Interviewer: The target is a helix-turn-helix transcriptional regulator from Bacillota: MIRYKFEILKELKKRGYSAYALRTKKVFGERTLTDLRHGKPVLSDKNLSILCRLLDMQPGDLLEYVPDPETDQTAERLNSD

The starting binder is this antibody Fv: VH: EVKLVESEGGLVQPGSSMKFSCTASGFTISDYNMAWVRQVPGKGLEWVANIYIDEGDTDYLDSLKSRFIISRDNAKNILYLQMSSLKSEDTATYYCAREGHGFAFEYWGQGTTLTVSS VL: DIVMTQSQKFMSTSVGDRVSVTCKASQNVEQLVAWYQQKPGQSPKALIYSASNRYSGVPDRFTGSGSGTDFTLTINNVQSEDLAYFCQQGLTPSLTFGGGTKLEIK

A model of the two together, with the target as the first chain:
């Protein structure tokens, strides 16, 4: 599955972007803020672009692929000679 | 290169209407919060209105809310300020601005002057 | 609305000096204060965002500090082109600017 490498809202807050400020400045909708708070990946090109811009990061700096047990076993079988 | 260019200013009488445009280049206008900010000569800056990334929501300085409308044309990459029932106190240089890091205005146009005089 | 107060409207200084421009918010604005420079006949230029972060291309002689309600822009090695400085809070939709501080260079 795709997961964040770190707590997005915590990192945004270090850069001066409190959840309150993000809401009042209408950076994200309430659904997106809720998803970020719960660590749910926000993967639309719009919202991901906003995250990358505010954090000054590339998508690969925010996100990682973590194979689950079934997906990991399937991917290894496909990538073996 | 990011660039903002306001339309030509003017001299109008009280009660008139006027519309400023701001042509953006080097970025997509709908990807950023955009604003109009005005300045009376020799005085400070006054925020006029914002238009937000999401669905074009807007906010206005309370005293201007009934008379000023911010809007955008995403296909043309143009920001607008429609001003009606103009008063002498609206005399100012108007700047188009792009909101950036820290909700500061990183990019500004050159400014365009409105004079409201009888 | 949040009022941003720059109590010093004018400051006399000389090239090479160090000056501090202050800004006080009427309520807590977290770290969301920006600083701008404006030269006569020109649009504002952003220097600092989020109280202490310089925009790309801004000389390191400009330093921002503060949080909450009290903010300072420190200008080291004042140049002949340093004229007017404004603070701005970015916390609320109703953005507000300080009244400005003009440097008079001697």
């Amino acid at each position: 599955m795709i997961r964040y490498k770190f707590e997005i809202l915590k990192e945004l807050k270090k850069r001066g972007y409190s959840a309150y400020a993000l809401r009042t400045k209408k950076v994200f909708g309430e659904r997106t803020l809720t998803d970020l708070r719960h660590g749910k990946p926000v993967l639309s090109d719009k919202n991901l672009s906003i995250l990358c811009r505010l954090l000054d990061m590339q998508p690969g700096d925010l996100l990682e692929y973590v194979p689950d047990p079934e997906t990991d076993q399937t991917a290894e079988r496909l990538n073996s000679d | 290169e990011v660039k903002l260019v306001e339309s030509e200013g003017g001299l109008v009488q009280p009660g008139s209407s006027m519309k400023f445009s701001c042509t953006a280049s080097g970025f997509t206008i709908s990807d950023y919060n955009m604003a109009w900010v005005r300045q009376v000569p020799g005085k400070g800056l006054e925020w006029v209105a914002n238009i937000y990334i999401d669905e074009g929501d807007t906010d206005y300085l309370d005293s201007l809310k009934s008379r000023f409308i911010i809007s955008r044309d995403n296909a043309k990459n143009i920001l607008y300020l429609q001003m009606s029932s103009l008063k002498s106190e609206d005399t100012a240089t108007y700047y188009c601005a792009r909101e950036g890091h820290g909700f500061a205005f990183e990019y500004w146009g050159q400014g365009t002057t409105l004079t409201v005089s009888s | 609305d949040i009022v941003m107060t720059q109590s010093q409207k004018f400051m006399s200084t000389s090239v090479g000096d160090r000056v501090s421009v202050t800004c006080k918010a009427s309520q807590n604005v977290e770290q969301l204060v920006a600083w701008y420079q404006q030269k006569p006949g020109q649009s504002p230029k952003a220097l600092i965002y989020s109280a202490s972060n310089r925009y790309s291309g801004v000389p390191d002689r400009f330093t921002g500090s503060g949080s909450g309600t009290d903010f300072t822009l420190t200008i080291n090695n004042v140049q002949s082109e340093d004229l007017a400085y404004f603070c701005q809070q970015g916390l609320t939709p109703s953005l507000t600017f300080g009244g400005g501080t003009k440097l008079e260079i001697k």

Where do they meet?

Designer: At a site rich in positive charge, including helical Tyr20, Ala21, Thr24, Lys25, Lys46, Ile50 and Arg53, and loop residues Gly16, Tyr17, Ser18, Lys26 and Val27. Target residues have no prefix; binder residues take H: or L: and are numbered sequentially along each chain. All structures and effects here come from computation, not experiment.

Interviewer: Take H:I53L, L:Q31V and L:L95D together. H:Ile53 rests on Lys46 and Ile50, L:Gln31 grazes Lys14 and Gly16, and L:Leu95 brushes Lys25. Which way does affinity shift?

Designer: Upward, by prediction, so this mutant becomes the baseline. H:Leu53 lies against Ile50, L:Val31 settles on Gly16, and L:Asp95 forms a salt bridge with Lys25. Pairing that charge plausibly helps, though the credit belongs to the set.

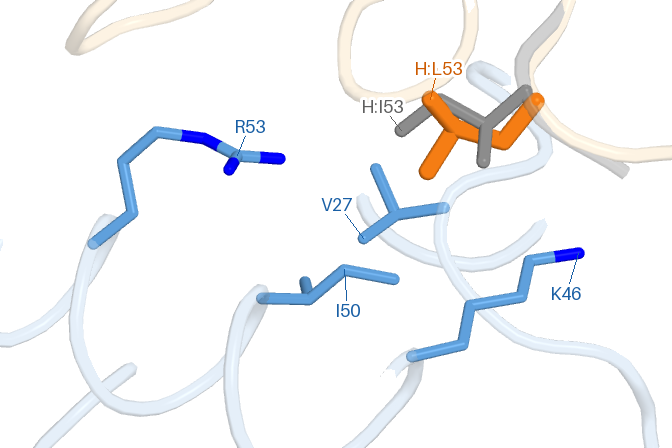
H:I53L near Val27, Lys46, Ile50 and Arg53, with the old side chain gray, the new one orange and target residues blue. In every panel, a dashed line is a polar contact in that particular model; the text follows the consensus of the predictions, so the two can differ.

Interviewer: H:Asp31 hydrogen-bonds to Arg53 through its own backbone. Is H:D31A an improvement or a liability?

Designer: Neither; it's predicted to be neutral, so the baseline stands. Alanine makes the same backbone bond, suggesting the carboxylate contributes little.

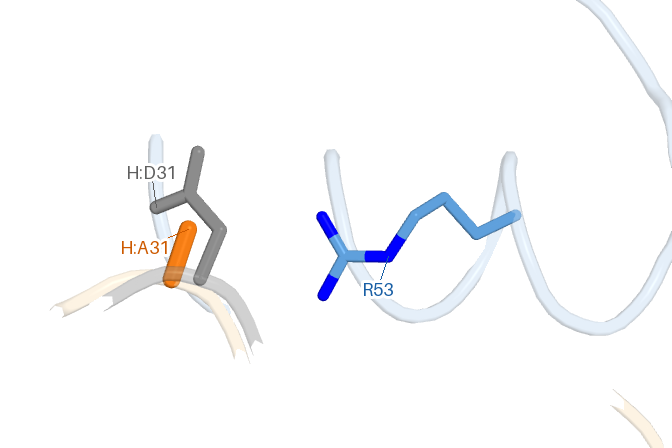
H:D31A beside Arg53.

Interviewer: H:Asp59 pairs with Lys26, and H:Phe103 nestles among Tyr17, Ala21, Leu22, Lys25 and Val27. L:Leu91 covers Tyr20 and Ala21, its backbone bonding to Thr24. Do H:D59W, H:F103L and L:L91T weaken the interaction?

Designer: Yes, greatly in the model. H:Trp59 finds no lasting partner, H:Leu103 misses Leu22, and L:Thr91 keeps only the backbone bond. H:Asp31 and H:Leu53 also lose contacts. Thinner hydrophobic packing and the missing salt bridge could both contribute.

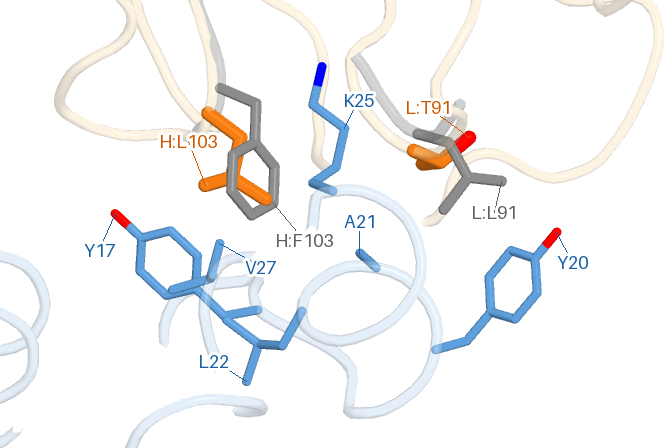
H:F103L and L:L91T among Tyr17, Tyr20, Ala21, Leu22, Lys25 and Val27.

Interviewer: H:Asp57 leans on Lys26 and forms a salt bridge with it. Would H:D57S be worth keeping?

Designer: Yes, predicted binding improves, and it joins the baseline. Serine only skims Lys26, but H:Leu53 and H:Asp54 gain backbone hydrogen bonds to Lys46, while H:Asp54 gives up its salt bridge there. Perhaps the smaller, neutral residue lets this acidic loop sit better.

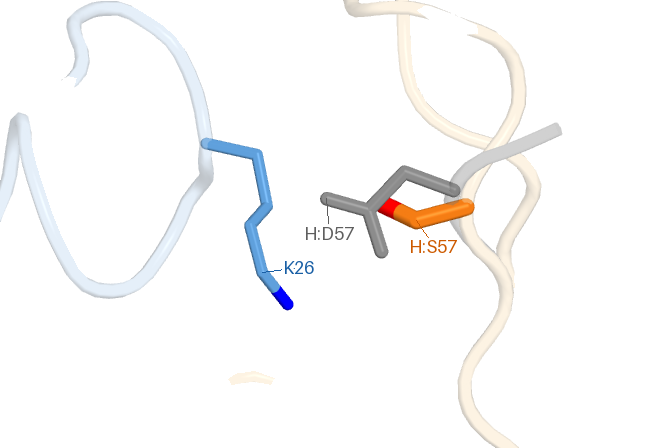
H:D57S beside Lys26.

Interviewer: H:Tyr32 lies against Arg53, H:Asn33 bonds to the backbone of Lys25, and L:Glu30 bonds to Ser18. Where does affinity go with H:Y32D, H:N33Q and L:E30P?

Designer: Sharply down, in the prediction. H:Asp32 gains a salt bridge with Arg53, but H:Gln33 and L:Pro30 lose their predecessors' hydrogen bonds. H:Asp31 lets go of Arg53, and L:Val31 of Gly16. One new charge pair apparently cannot cover the combined losses.

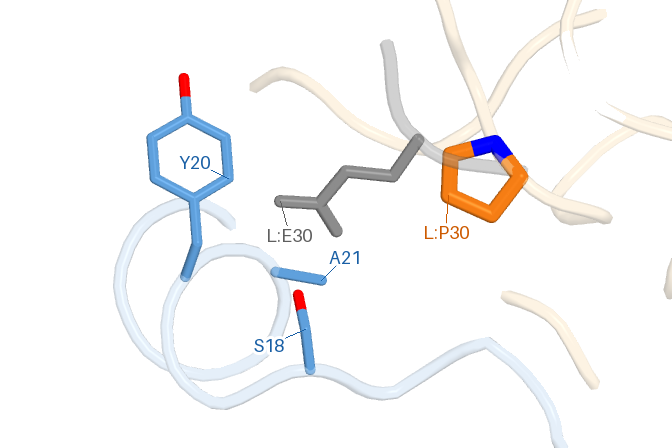
L:E30P near Ser18, Tyr20 and Ala21.

Interviewer: H:Asn33 holds the Lys25 backbone, while H:Leu53 and H:Asp54 make backbone bonds to Lys46. Do H:N33Q, H:L53E and H:D54L help or hurt?

Designer: They're a predicted liability. H:Glu53 pairs with Arg53 and H:Leu54 touches Lys46, but the backbone bonds vanish. H:Gln33 drifts from the target, and H:Glu99 loses its salt bridge with Lys25. The looser hold on these lysines may explain it.

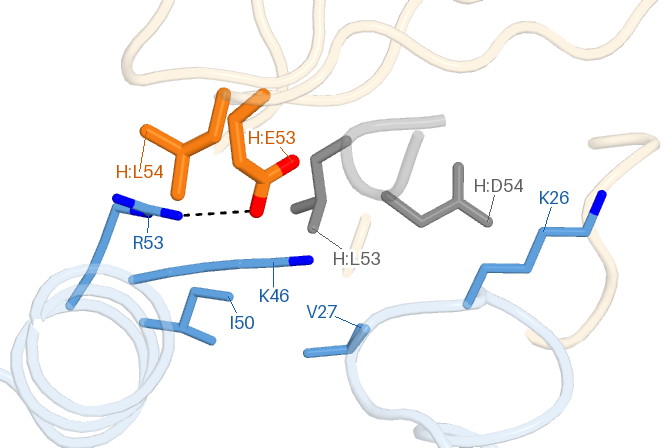
H:L53E and H:D54L near Lys26, Val27, Lys46, Ile50 and Arg53.

Interviewer: H:Phe103 contacts Tyr17, Ala21, Lys25 and Val27. Does H:F103V alone weaken the interaction?

Designer: Yes, the computed loss is large. Valine still reaches Tyr17 and Lys25 but not Ala21 or Val27, so it probably leaves this hydrophobic pocket underfilled.

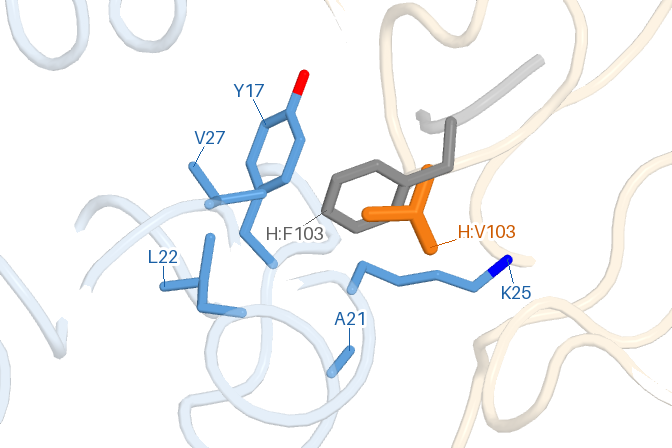
H:F103V among Tyr17, Ala21, Leu22, Lys25 and Val27.

Interviewer: Consider H:N33Q, H:L53I and H:E106Q. The old residues respectively bond to the Lys25 backbone, make a backbone bond to Lys46, and have no stable target contact. Worth adopting?

Designer: Not especially; predicted binding barely changes, and the baseline stays. H:Ile53 keeps its bond and packs against Val27 and Ile50, while H:Gln33 just grazes Lys25 and H:Gln106 remains unengaged. H:Asp54 and H:Glu99 lose their bonds to the lysines. Gains and losses may cancel, and H:N33Q evidently need not be ruinous.

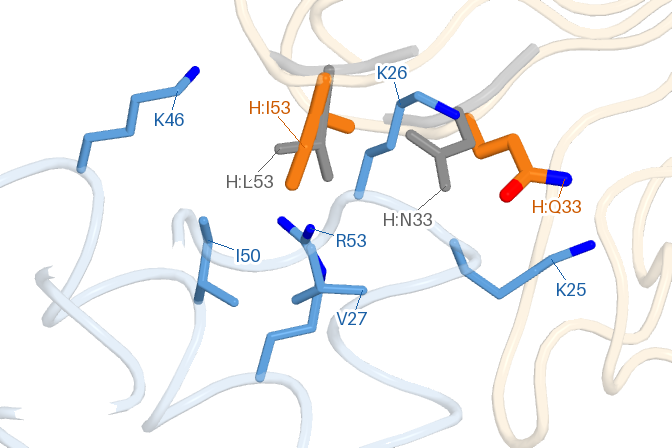
H:L53I and H:N33Q near Lys25, Lys26, Val27, Lys46, Ile50 and Arg53.

Interviewer: H:Leu53 has that backbone bond to Lys46. Which way does H:L53F move affinity?

Designer: Downward, the model suggests. The ring touches Val27, Lys46 and Ile50, but the backbone bonds from H:Leu53 and H:Asp54 are gone. Its bulk may push the loop out of position.

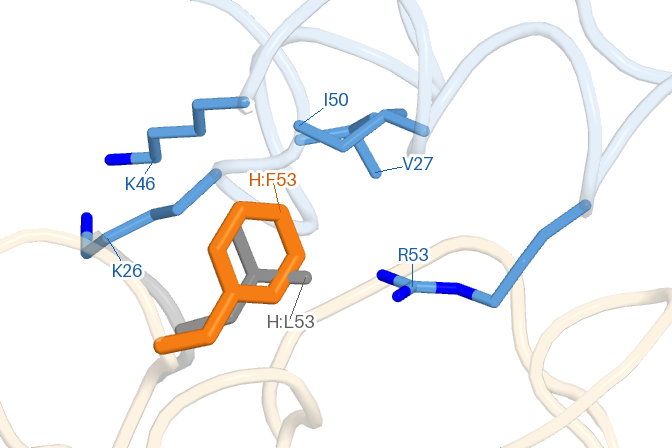
H:L53F near Lys26, Val27, Lys46, Ile50 and Arg53.

Interviewer: Back to H:Phe103, among Tyr17, Ala21, Lys25 and Val27. Is H:F103Y an asset or a liability?

Designer: A severe liability, as modelled. Tyrosine keeps those neighbours and even bonds to the Ala21 backbone, while H:Asp54 loses its bond to Lys46. The contacts hardly explain so large a drop; burying a hydroxyl in a snug pocket may be costly.

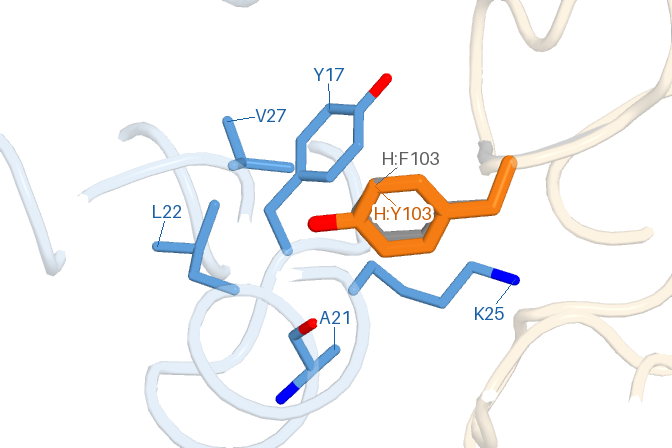
H:F103Y among Tyr17, Ala21, Leu22, Lys25 and Val27.

Interviewer: L:Leu32 only brushes Gly16 and Ala21. Does L:L32F weaken the interaction?

Designer: Yes, the predicted weakening is large. Yet phenylalanine packs against Gly16, Tyr17 and Ala21, and L:Gly90 gains a backbone bond to Lys25. Those contacts don't account for it, although crowding is possible.

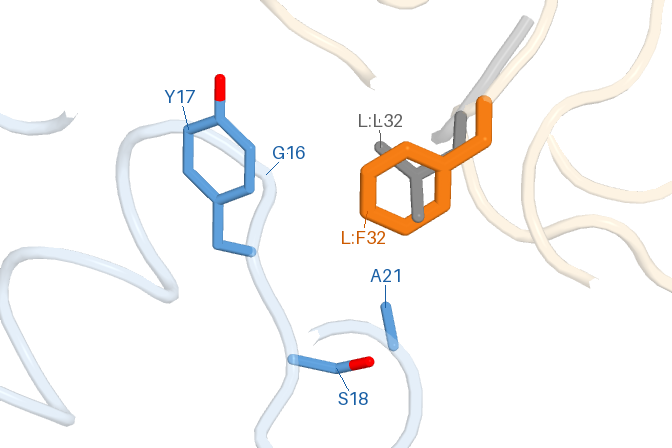
L:L32F near Gly16, Tyr17, Ser18 and Ala21.

Interviewer: H:Asp31 still makes its backbone bond to Arg53. Would H:D31L be worth having?

Designer: Not particularly; computed binding is much the same, so it's left out. Leucine preserves the bond and reaches Lys46, while H:Asp54 meets Lys26. As with alanine, the backbone seems to be what counts.

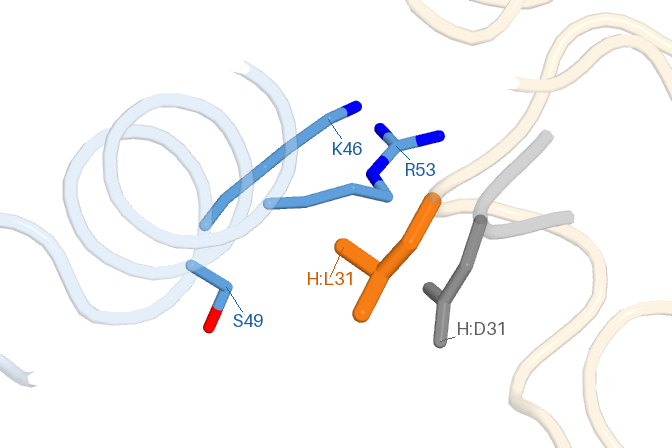
H:D31L near Lys46, Ser49 and Arg53.

Interviewer: H:His101 lightly touches Tyr17, Arg53 and Leu54, H:Glu106 has no regular partner, and L:Asp95 pairs with Lys25. Predict the shift for H:H101D, H:E106Q and L:D95E.

Designer: Upward; affinity likely rises, and this is the new baseline. H:Asp101 merely grazes Tyr17, H:Gln106 stays unengaged, and L:Glu95 keeps the salt bridge, while L:Thr92 loses a backbone bond to Lys25. No new contact explains the gain. Glutamate's longer reach or an acid nearer Arg53 might help, but neither is isolated.

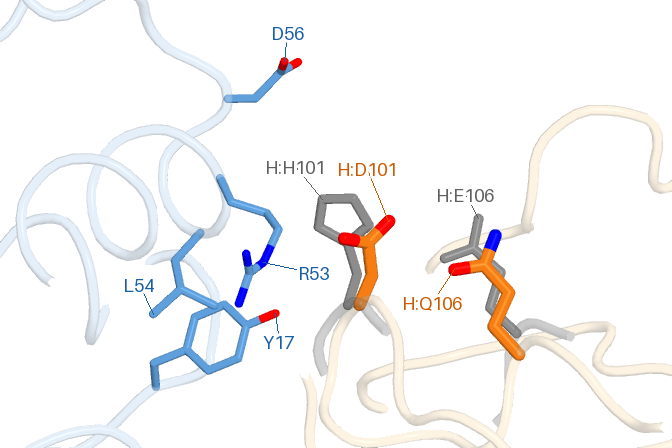
H:H101D and H:E106Q, shown with Tyr17, Arg53, Leu54 and Asp56.

Interviewer: H:Leu53 now touches Val27 and bonds to Lys46, and the H:Gly102 backbone bonds to Tyr17. L:Leu91 meets Tyr20, Ala21 and Thr24. Do H:L53V, H:G102R and L:L91F improve binding or impair it?

Designer: They're predicted to impair it heavily. H:Val53 loses Val27, and L:Phe91 retains only Tyr20. H:Arg102 lies on Tyr17 and bonds to it, and H:Asp101 gains a salt bridge with Arg53. The lost packing, or added positive charge facing a basic site, may outweigh those gains.

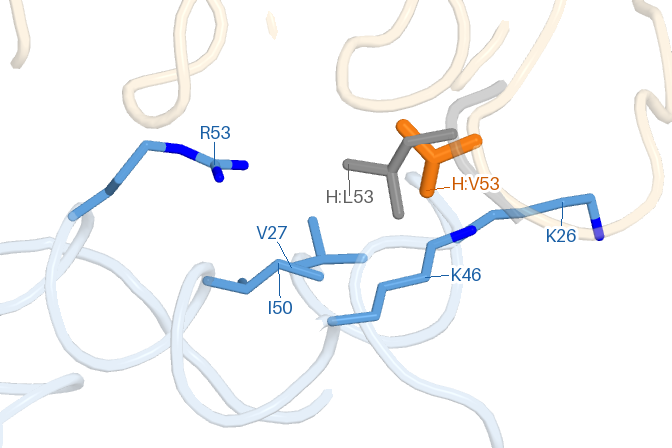
H:L53V near Lys26, Val27, Lys46, Ile50 and Arg53.

Interviewer: H:Tyr52 rests on Lys25 and Lys26, H:Leu53 meets Val27 and Lys46, and H:Glu99 pairs with Lys25. Do H:Y52E, H:L53Q and H:E99D weaken the interaction?

Designer: Yes, drastically by prediction, and the mutant can't be placed reliably, so its contacts are unknown. Removing an aromatic platform for the lysines, making a hydrophobic position polar and shortening an acid could each contribute.

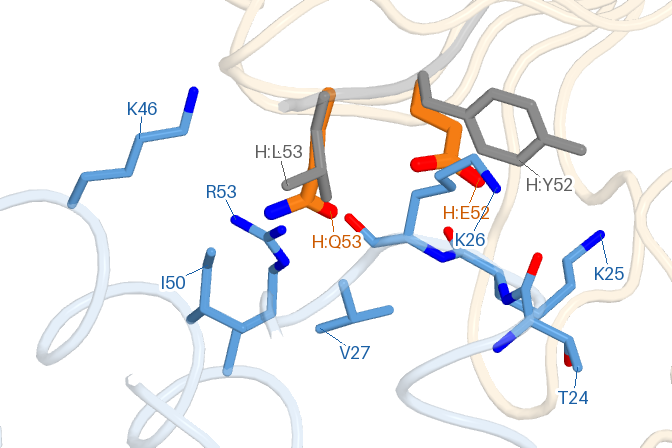
H:Y52E and H:L53Q laid onto the earlier design's pose, near Thr24, Lys25, Lys26, Val27, Lys46, Ile50 and Arg53.

Interviewer: L:Gly90 makes only slight contact with Lys25. Is L:G90S worth keeping?

Designer: Not really; expected binding hardly moves, and the baseline holds. Serine is similarly peripheral, though L:Thr92 now touches Thr24. There seems to be room for a small side chain, but little reward.

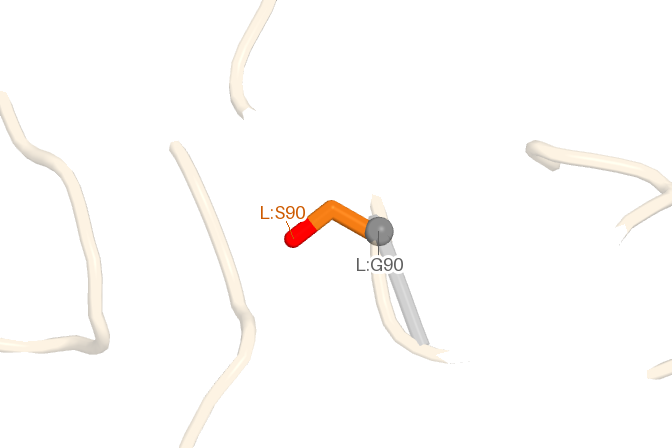
L:G90S, with no target residue close enough to be drawn.

Interviewer: H:Leu53 contacts Val27 and Lys46, H:Asp54 skims Lys26 and Lys46, and H:Gly102 bonds to Tyr17. Which direction for H:L53Q, H:D54W and H:G102V?

Designer: Downward; affinity likely drops. H:Gln53 meets Ile50 and bonds to Arg53, H:Trp54 covers Asp45, Lys46 and Ile50, and H:Val102 keeps its bond while packing against Gly16 and Tyr17. Salt bridges form from H:Glu55 to Lys46 and from H:Asp59 to Lys26. However, the backbone bonds from H:Leu53 to Lys46 and from H:Asn33 to Lys25 disappear, so the extra contacts may come with a poorer fit.

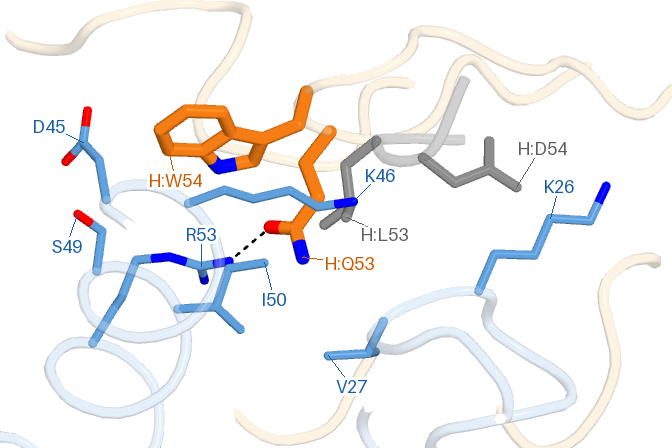
H:L53Q and H:D54W near Lys26, Val27, Asp45, Lys46, Ser49, Ile50 and Arg53.

Interviewer: Which design comes out best?

Designer: The current baseline, carrying H:I53L, H:D57S, H:H101D, H:E106Q, L:Q31V and L:L95E. Its modelled interface is confident, and it's predicted to bind far better than the start. Its sequence is: VH: EVKLVESEGGLVQPGSSMKFSCTASGFTISDYNMAWVRQVPGKGLEWVANIYLDEGSTDYLDSLKSRFIISRDNAKNILYLQMSSLKSEDTATYYCAREGDGFAFQYWGQGTTLTVSS VL: DIVMTQSQKFMSTSVGDRVSVTCKASQNVEVLVAWYQQKPGQSPKALIYSASNRYSGVPDRFTGSGSGTDFTLTINNVQSEDLAYFCQQGLTPSETFGGGTKLEIK

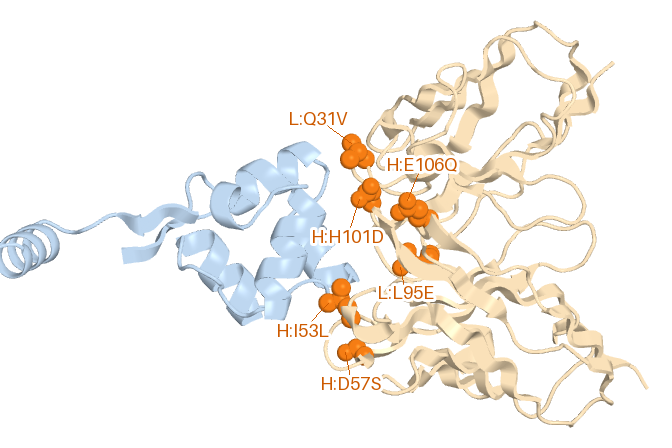
The whole final complex, with the target pale blue, the binder pale orange and side chains that differ from the start as orange spheres.

Interviewer: So what does this target want from a binder?

Designer: The predictions favor phenylalanine at H:103, filling the pocket of Tyr17, Ala21, Lys25 and Val27; both valine and tyrosine fare much worse. Around Lys25, they favor the acids H:Glu99 and L:Glu95, with H:Tyr52 alongside. H:53 suits leucine or isoleucine, with its backbone bonded to Lys46, and H:57 prefers serine to aspartate.

The best design also keeps L:Leu91 over Tyr20 and Ala21, H:Tyr32 on Arg53, L:Val31 on Gly16, and hydrogen bonds from H:Asn33, H:Gly102 and L:Glu30, though none of these is tested alone. H:31 tolerates different side chains, probably because it works through its backbone.

The predictions argue against phenylalanine at H:53 or L:32, and against trading close fit and backbone hydrogen bonds for extra bulk or salt bridges, even on so positively charged a site.